A nanobody against a Solobacterium tRNA-binding protein

The nanobody covered a mixed surface on this tRNA-binding protein from Solobacterium, where a lysine-bearing loop, a helix carrying a glutamate and nearby strands placed charged side chains among hydrophobic ones.

Target sequence: MAAEVKKEVSFDVFGQLDFRAGTILKVEDVEKSTKLTKLTVDLGEEEPRTIVCSLREVREDYQSVAGKQALFLVNLAPRKIMGIESHGMLVTLGYDDGIADTLLFPEHPLPNGTRAS

Starting nanobody: DVQLVESGGGLVQPGGSLRLSCAASESISNVYLMAWYRQGPGEQRELVAVIYRLGSTDYADSVKGRFTISRDNAKNMVYLLMSNLRPEDTAVYYCNRGENDPWGQGTQVTVSS

Predicted complex (target, then binder):
């Protein structure tokens, strides 16, 4: 059985979120954490971003995401997580359902920074 | 910003136990982690325990086996159960989302014979 659907939101709420394709260039462990992963992500901007995620919490094969293109929320307010400033969020499937996180891939490779709609 | 209020500290003898509480003003169910830190007299603030979104945990070596972090997402609460307390555990204890929030006042734990 699928989880209960969250409260309805207006289309304006969705329009405020900026999701884009990005390529994971590097995957690094976070000091003093056995669960957090530091990603270096190419989103088509002048410099790659640092994005902290929790891939290690649910999957042992977390290094394998290096080189893959995935979906990112890019307009999340920056957050300092374990001394690392994180700019955005990796979007995955499975985390809330107790399933090892799976990336969302574009059907075909895209230019980095390509927007979702 | 989330407001985080620590409580449950006090004076306790070595070997004793305390349970610290951290009340959050907003939902904590979707944050990556919640953590307890402590700062002893003249010391830098140090990470003590971490609980991640799915309930897995990390602990500083100095507290492994003695402290337990837990969370209650329905109540927006994080707890630190401290057992077999030692004088070196004396500190002000703070909760935070991995240094993402302003530090609160903390709660004083004093372990004294």
């Amino acid at each position: 059985m699928a989880a209960e659907v969250k409260k309805e939101v207006s289309f304006d709420v969705f329009g405020q979120l900026d999701f884009r394709a990005g390529t994971i260039l590097k995957v690094e462990d976070v000091e003093k954490s056995t669960k957090l992963t530091k990603l270096t992500v190419d989103l088509g901007e002048e410099e790659p971003r640092t994005i902290v995620c929790s891939l290690r919490e649910v999957r042992e094969d977390y290094q394998s995401v290096a080189g893959k293109q995935a979906l990112f929320l890019v307009n999340l307010a920056p957050r300092k997580i374990m001394g690392i400033e994180s700019h955005g969020m990796l979007v995955t499937l499975g985390y809330d359902d107790g399933i090892a996180d799976t990336l969302l891939f574009p059907e075909h490779p895209l230019p980095n920074g390509t927007r979702a709609s | 910003d989330v407001q985080l209020v620590e409580s449950g500290g006090g004076l306790v003898q070595p070997g004793g136990s305390l349970r610290l509480s951290c009340a959050a003003s907003e939902s904590i169910s979707n944050v990556y982690l919640m953590a307890w830190y402590r700062q002893g007299p003249g010391e830098q603030r140090e990470l003590v325990a971490v609980i991640y979104r799915l309930g897995s945990t990390d602990y500083a070596d100095s507290v492994k086996g003695r402290f337990t972090i837990s969370r209650d997402n329905a109540k927006n609460m994080v707890y630190l159960l401290m057992s077999n307390l030692r004088p070196e555990d004396t500190a002000v204890y703070y909760c935070n989302r991995g240094e993402n929030d302003p530090w609160g006042q903390g709660t004083q734990v004093t372990v004294s014979s």

In the starting model, CDR2 reached from the target's Ser33–Leu36 loop to its Glu57, Val58 and Tyr95. CDR1 lay against target Leu36, Ile81 and Met82, while CDR3 ran along Arg79 to Met82. All structures and outcomes here came from comparing computed models, and none was measured. Each design was built on the best one so far, the parent sequence.

For the Y32W/L54N design, predicted binding deteriorated. In the parent, CDR1 Tyr32 rested on target Ile81, and CDR2 Leu54 on target Glu57, Val58 and Tyr95. The variant could not be placed reliably. A bulkier ring may have crowded the first site, or a polar amide may have suited the second poorly.

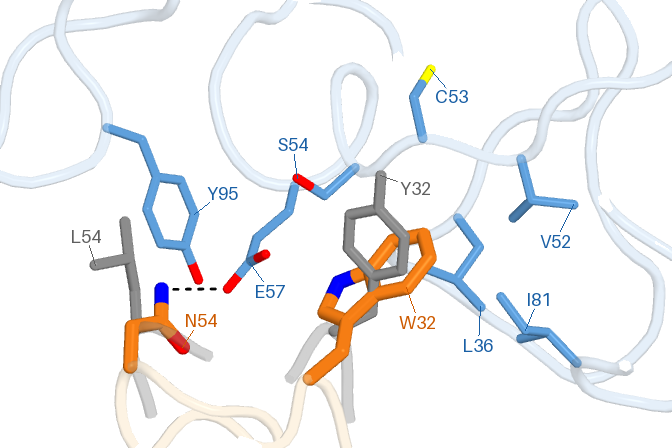
Y32W/L54N near target Glu57, Ile81 and Tyr95, with old side chains gray, new ones orange and target residues blue. The close-ups each come from a single predicted structure, whose polar contacts are dashed; the text follows the consensus of the predictions, so the two can differ.

L33G/R53T was predicted to bind far more loosely than the parent sequence. CDR1 Leu33 had covered target Leu36 and Met82, while CDR2 Arg53 lay against target Tyr95 and formed a salt bridge with Asp96. No dependable pose emerged, plausibly because hydrophobic packing and a charge pair were removed together.

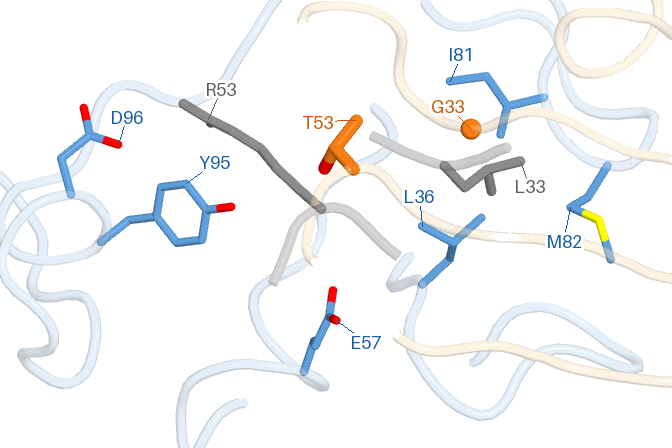
L33G/R53T with target Leu36, Met82, Tyr95 and Asp96.

Set against the parent, S56R/G98A was indistinguishable in modelled binding. In CDR2, Arg56 still touched target Lys35 and now hydrogen-bonded to the backbone of Glu57. In CDR3, Ala98 lost glycine's backbone bond to target Met82, but neighbouring Glu99 gained one to target Lys80, perhaps in compensation. Neither mutation was kept.

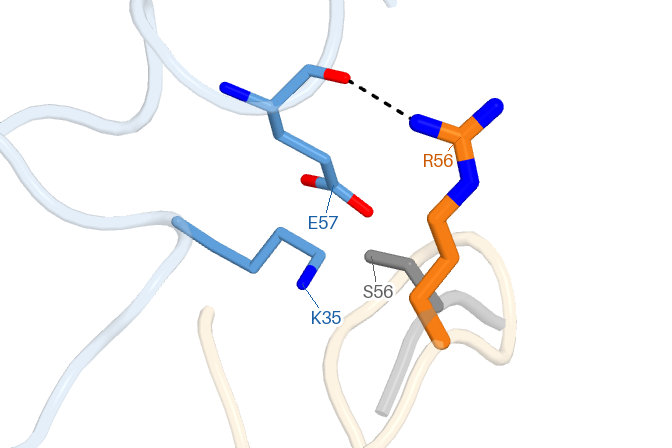
S56R beside target Lys35 and Glu57.

With L54V/G55S in CDR2, predicted binding was essentially unchanged, and the parent stayed. The shorter valine no longer reached target Val58 but retained Glu57 and Tyr95. Ser55 only grazed Glu57, where glycine had made a backbone hydrogen bond. A smaller hydrophobe at binder position 54 seemed tolerable.

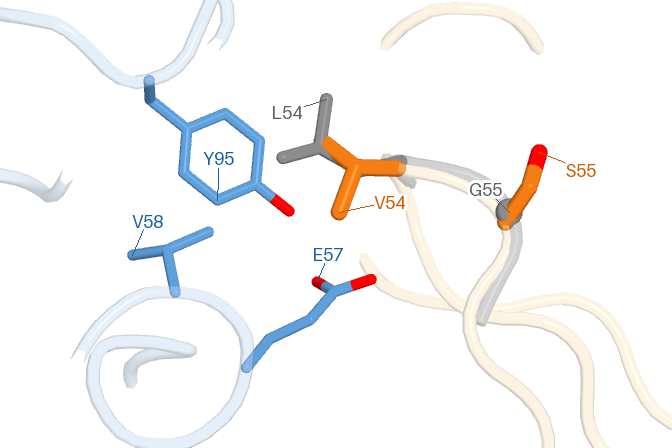
L54V/G55S with target Glu57, Val58 and Tyr95.

L54G/N100L came out far looser than the parent in the prediction, and its placement was uncertain. Glycine removed the side chain lying on target Val58 and Tyr95. In CDR3, Asn100 had touched target Arg79 and hydrogen-bonded to the Lys80 backbone, which a leucine side chain cannot do. Either loss could have mattered.

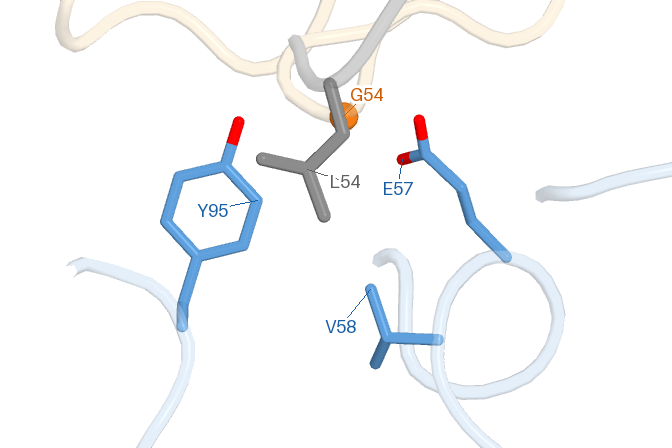
L54G with target Glu57, Val58 and Tyr95.

Compared with the parent, L54M/E99L had far inferior computed binding, with no trustworthy pose. The old contacts did not explain this well: methionine preserved the hydrophobic character facing target Val58 and Tyr95, and CDR3 Glu99 had only brushed target Lys80, Met82 and Gly83.

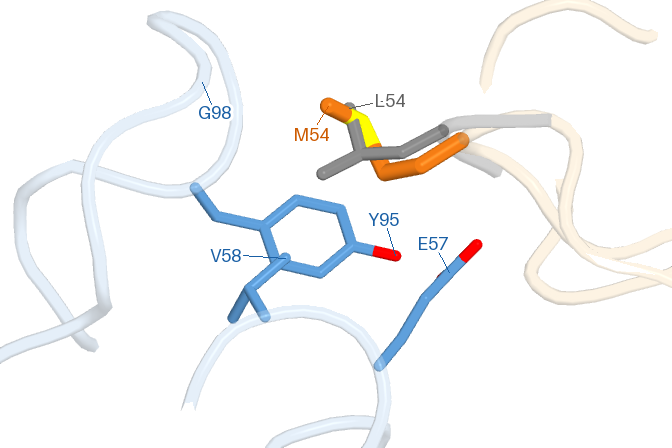
L54M near target Glu57, Val58 and Tyr95.

For L33G/D58F, expected binding fell sharply, and the model settled on no clear arrangement. CDR2 Asp58 had made two hydrogen bonds with target Thr34, which a phenyl ring cannot supply. Its share of the damage was unclear, because the binder's Leu33 was again stripped from target Leu36 and Met82.

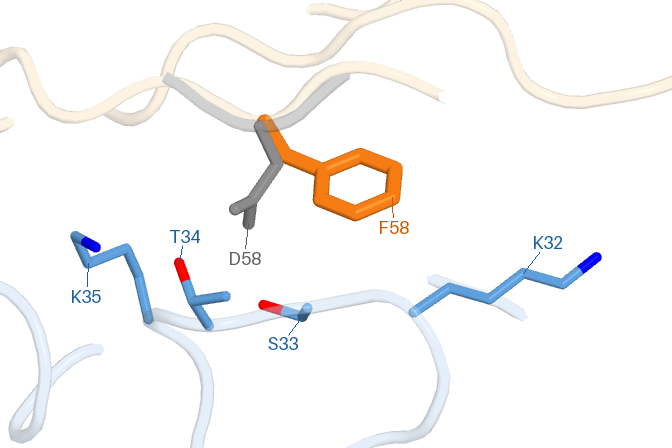
D58F, overlaid on the parent's pose, beside target Ser33, Thr34 and Lys35.

N30G/N100D was predicted to bind more tightly and became the parent sequence. Asp100 kept the hydrogen bond to the backbone of target Lys80, added a backbone-to-backbone bond there and formed a salt bridge with Arg79. CDR1 position 30 had no consistent contact before or after. The new charge pair was thus the likelier cause, although the mutations were never separated.

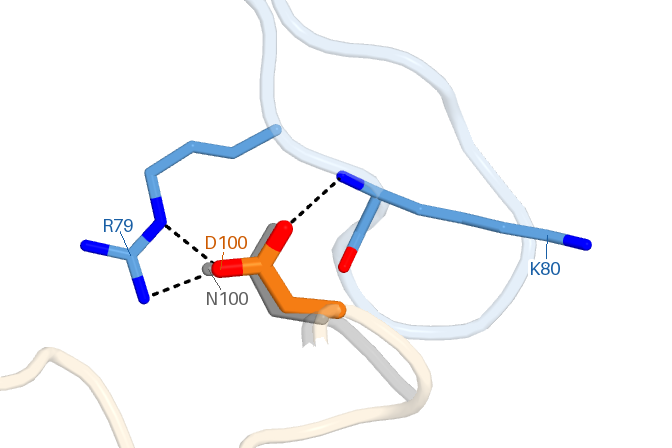
N100D beside target Arg79 and Lys80.

Against this new parent, Y52G/G98S was far inferior in modelled binding and could not be positioned with confidence. CDR2 Tyr52 had hydrogen-bonded to target Ser33 and lain across Lys35 and Leu36, so glycine presumably left a gap. Serine at binder position 98 may also have disturbed the backbone bond to target Met82.

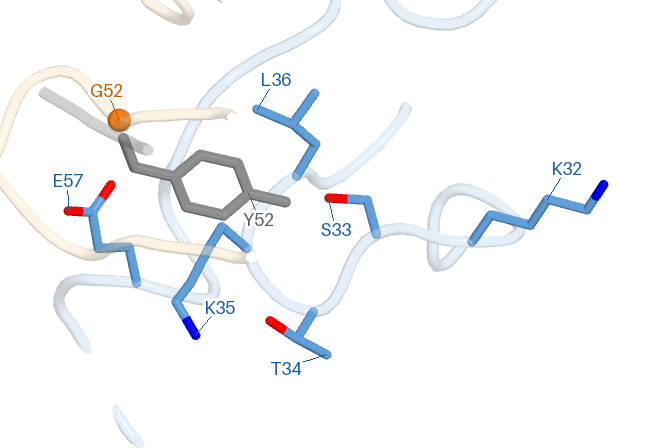
Y52G with target Ser33, Lys35 and Leu36.

For Y52I/L54F, predicted binding deteriorated greatly, leaving no reliable pose to inspect. Isoleucine lacked the flat ring and hydroxyl that Tyr52 had presented to the target's Ser33–Leu36 loop, while phenylalanine added bulk where Leu54 had met target Glu57. This design alone could not apportion the loss.

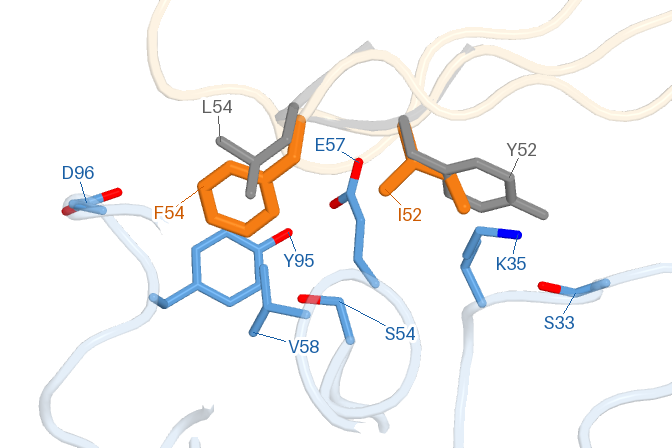
Y52I/L54F, overlaid on the parent's pose, with target Ser33, Lys35, Glu57 and Tyr95.

Y32L/R97Y was computed to be tighter than the parent, and both mutations were carried forward. Whereas Tyr32 had leaned on target Ile81, Leu32 settled against Val52, Cys53 and Ser54, suggesting that a smaller aliphatic group fitted this patch better. CDR3 position 97 remained peripheral, trading a faint contact with target Lys80 for one with Arg79, though it may have contributed.

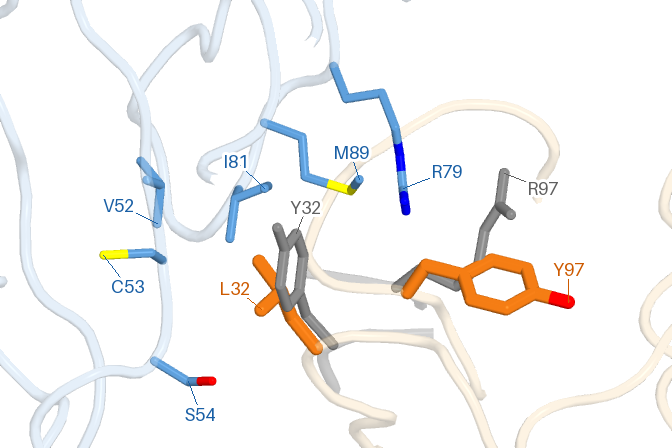
Y32L/R97Y with target Val52, Cys53, Ser54, Arg79 and Ile81.

Set beside the updated parent, Y52E/G55H was inferior in predicted binding. Glu52 hydrogen-bonded to the backbone of target Lys35 but gave up tyrosine's contacts with Ser33 and Leu36. It also brought a negative charge close to target Glu57, a likely source of repulsion. His55 preserved glycine's backbone bond to that glutamate.

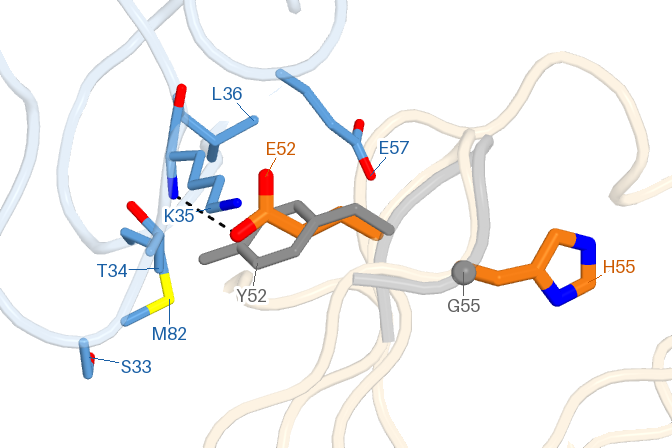
Y52E/G55H with target Thr34, Lys35 and Glu57.

With L32V/L54F, predicted binding improved, giving a new parent sequence. Val32 kept target Cys53 and exchanged Val52 and Ser54 for the hydrophobic Leu36 and Ile81. Phe54 retained leucine's contacts with target Glu57, Val58 and Tyr95 and extended to Ser54 and Asp101. Better packing at either site may have outweighed the lost salt bridge between Arg53 and target Asp96. In hindsight, Y52I was the likelier liability in Y52I/L54F.

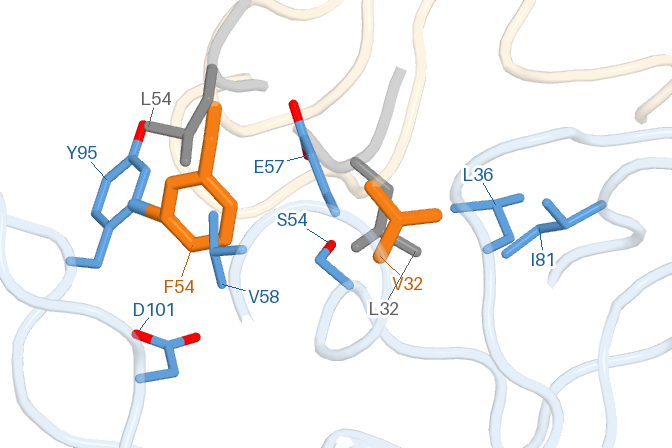
L32V/L54F with target Leu36, Ser54, Val58, Ile81, Tyr95 and Asp101.

Y52W/R53N was modelled as far looser than that parent, without a convincing pose. Tyr52 had by now been surrounded by target Ser33, Lys35, Leu36 and Glu57, perhaps leaving too little room for an indole. Asparagine also lacked the reach of Arg53, which had lain against target Ser54 and Tyr95.

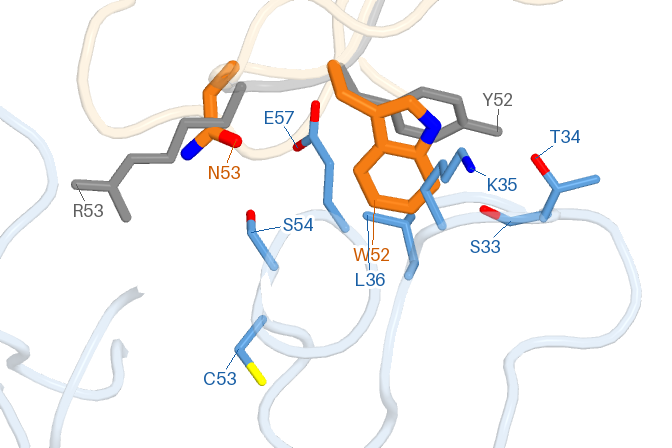
Y52W/R53N, overlaid on the parent's pose, with target Ser33, Lys35, Ser54 and Glu57.

Relative to the parent, G55S/E99T showed inferior computed binding. Ser55 kept the backbone bond to target Glu57. Thr99 touched target Lys80 and Ile81 but gave up the salt bridge that Glu99 had by then formed with target Lys32, and neighbouring Asp100 lost its own with target Arg79. The cost therefore seemed to lie in CDR3.

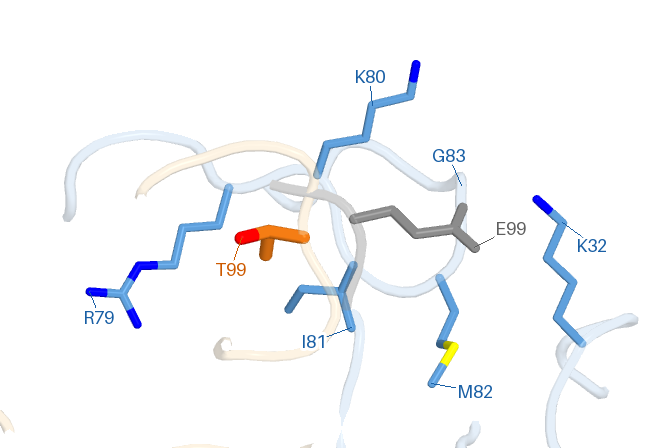
E99T with target Lys32, Arg79, Lys80 and Ile81.

For L33I/Y52W, predicted binding dropped steeply, and no placement was secure. Both designs containing Trp52 thus fared badly, consistent with a poor fit against target Lys35 and Leu36. Neither isolated it, however, and here the beta-branched isoleucine may have upset the packing of Leu33 on target Leu36 and Met82.

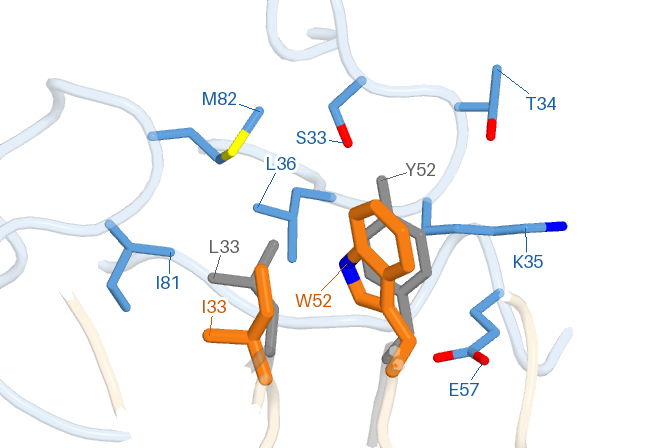
L33I/Y52W with target Ser33, Lys35, Leu36 and Met82.

The best design overall was N30G/Y32V/L54F/R97Y/N100D. It had a confidently modelled interface and was predicted to bind far better than the starting nanobody.

Final sequence: DVQLVESGGGLVQPGGSLRLSCAASESISGVVLMAWYRQGPGEQRELVAVIYRFGSTDYADSVKGRFTISRDNAKNMVYLLMSNLRPEDTAVYYCNYGEDDPWGQGTQVTVSS

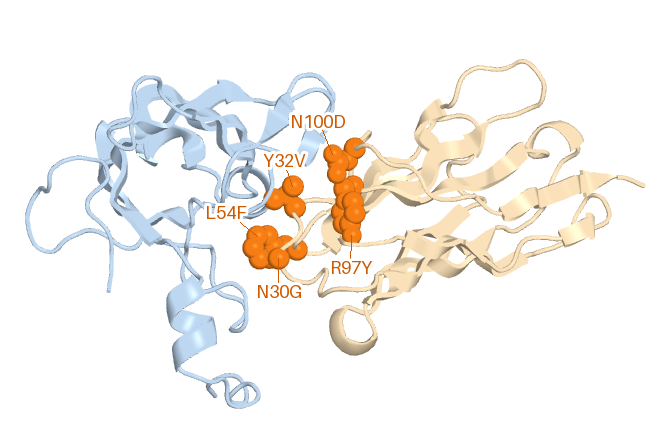
The final complex, with the target pale blue, the binder pale orange and side chains that differ from the start as orange spheres.

For this target, the predictions favored an interface built around CDR2: tyrosine at binder position 52 against the target's Ser33–Leu36 loop, a hydrophobe at 54, preferably phenylalanine, over target Val58 and Tyr95, and backbone hydrogen bonds from positions 53 to 56 to target Glu57. In CDR1 they favored aliphatic side chains, Val32 and Leu33, on the patch formed by target Leu36, Ile81 and Met82. In CDR3 they favored acidic residues, Glu99 and Asp100, opposite target Lys32 and Arg79.

Because mutations always came in pairs, these individual preferences remain inferences. With that caution, the models argued against replacing Tyr52, cutting positions 33 or 54 back to glycine, shortening Arg53, or putting hydrophobic residues at 58, 99 or 100. Binder positions 55 and 56 appeared to leave more room for variation.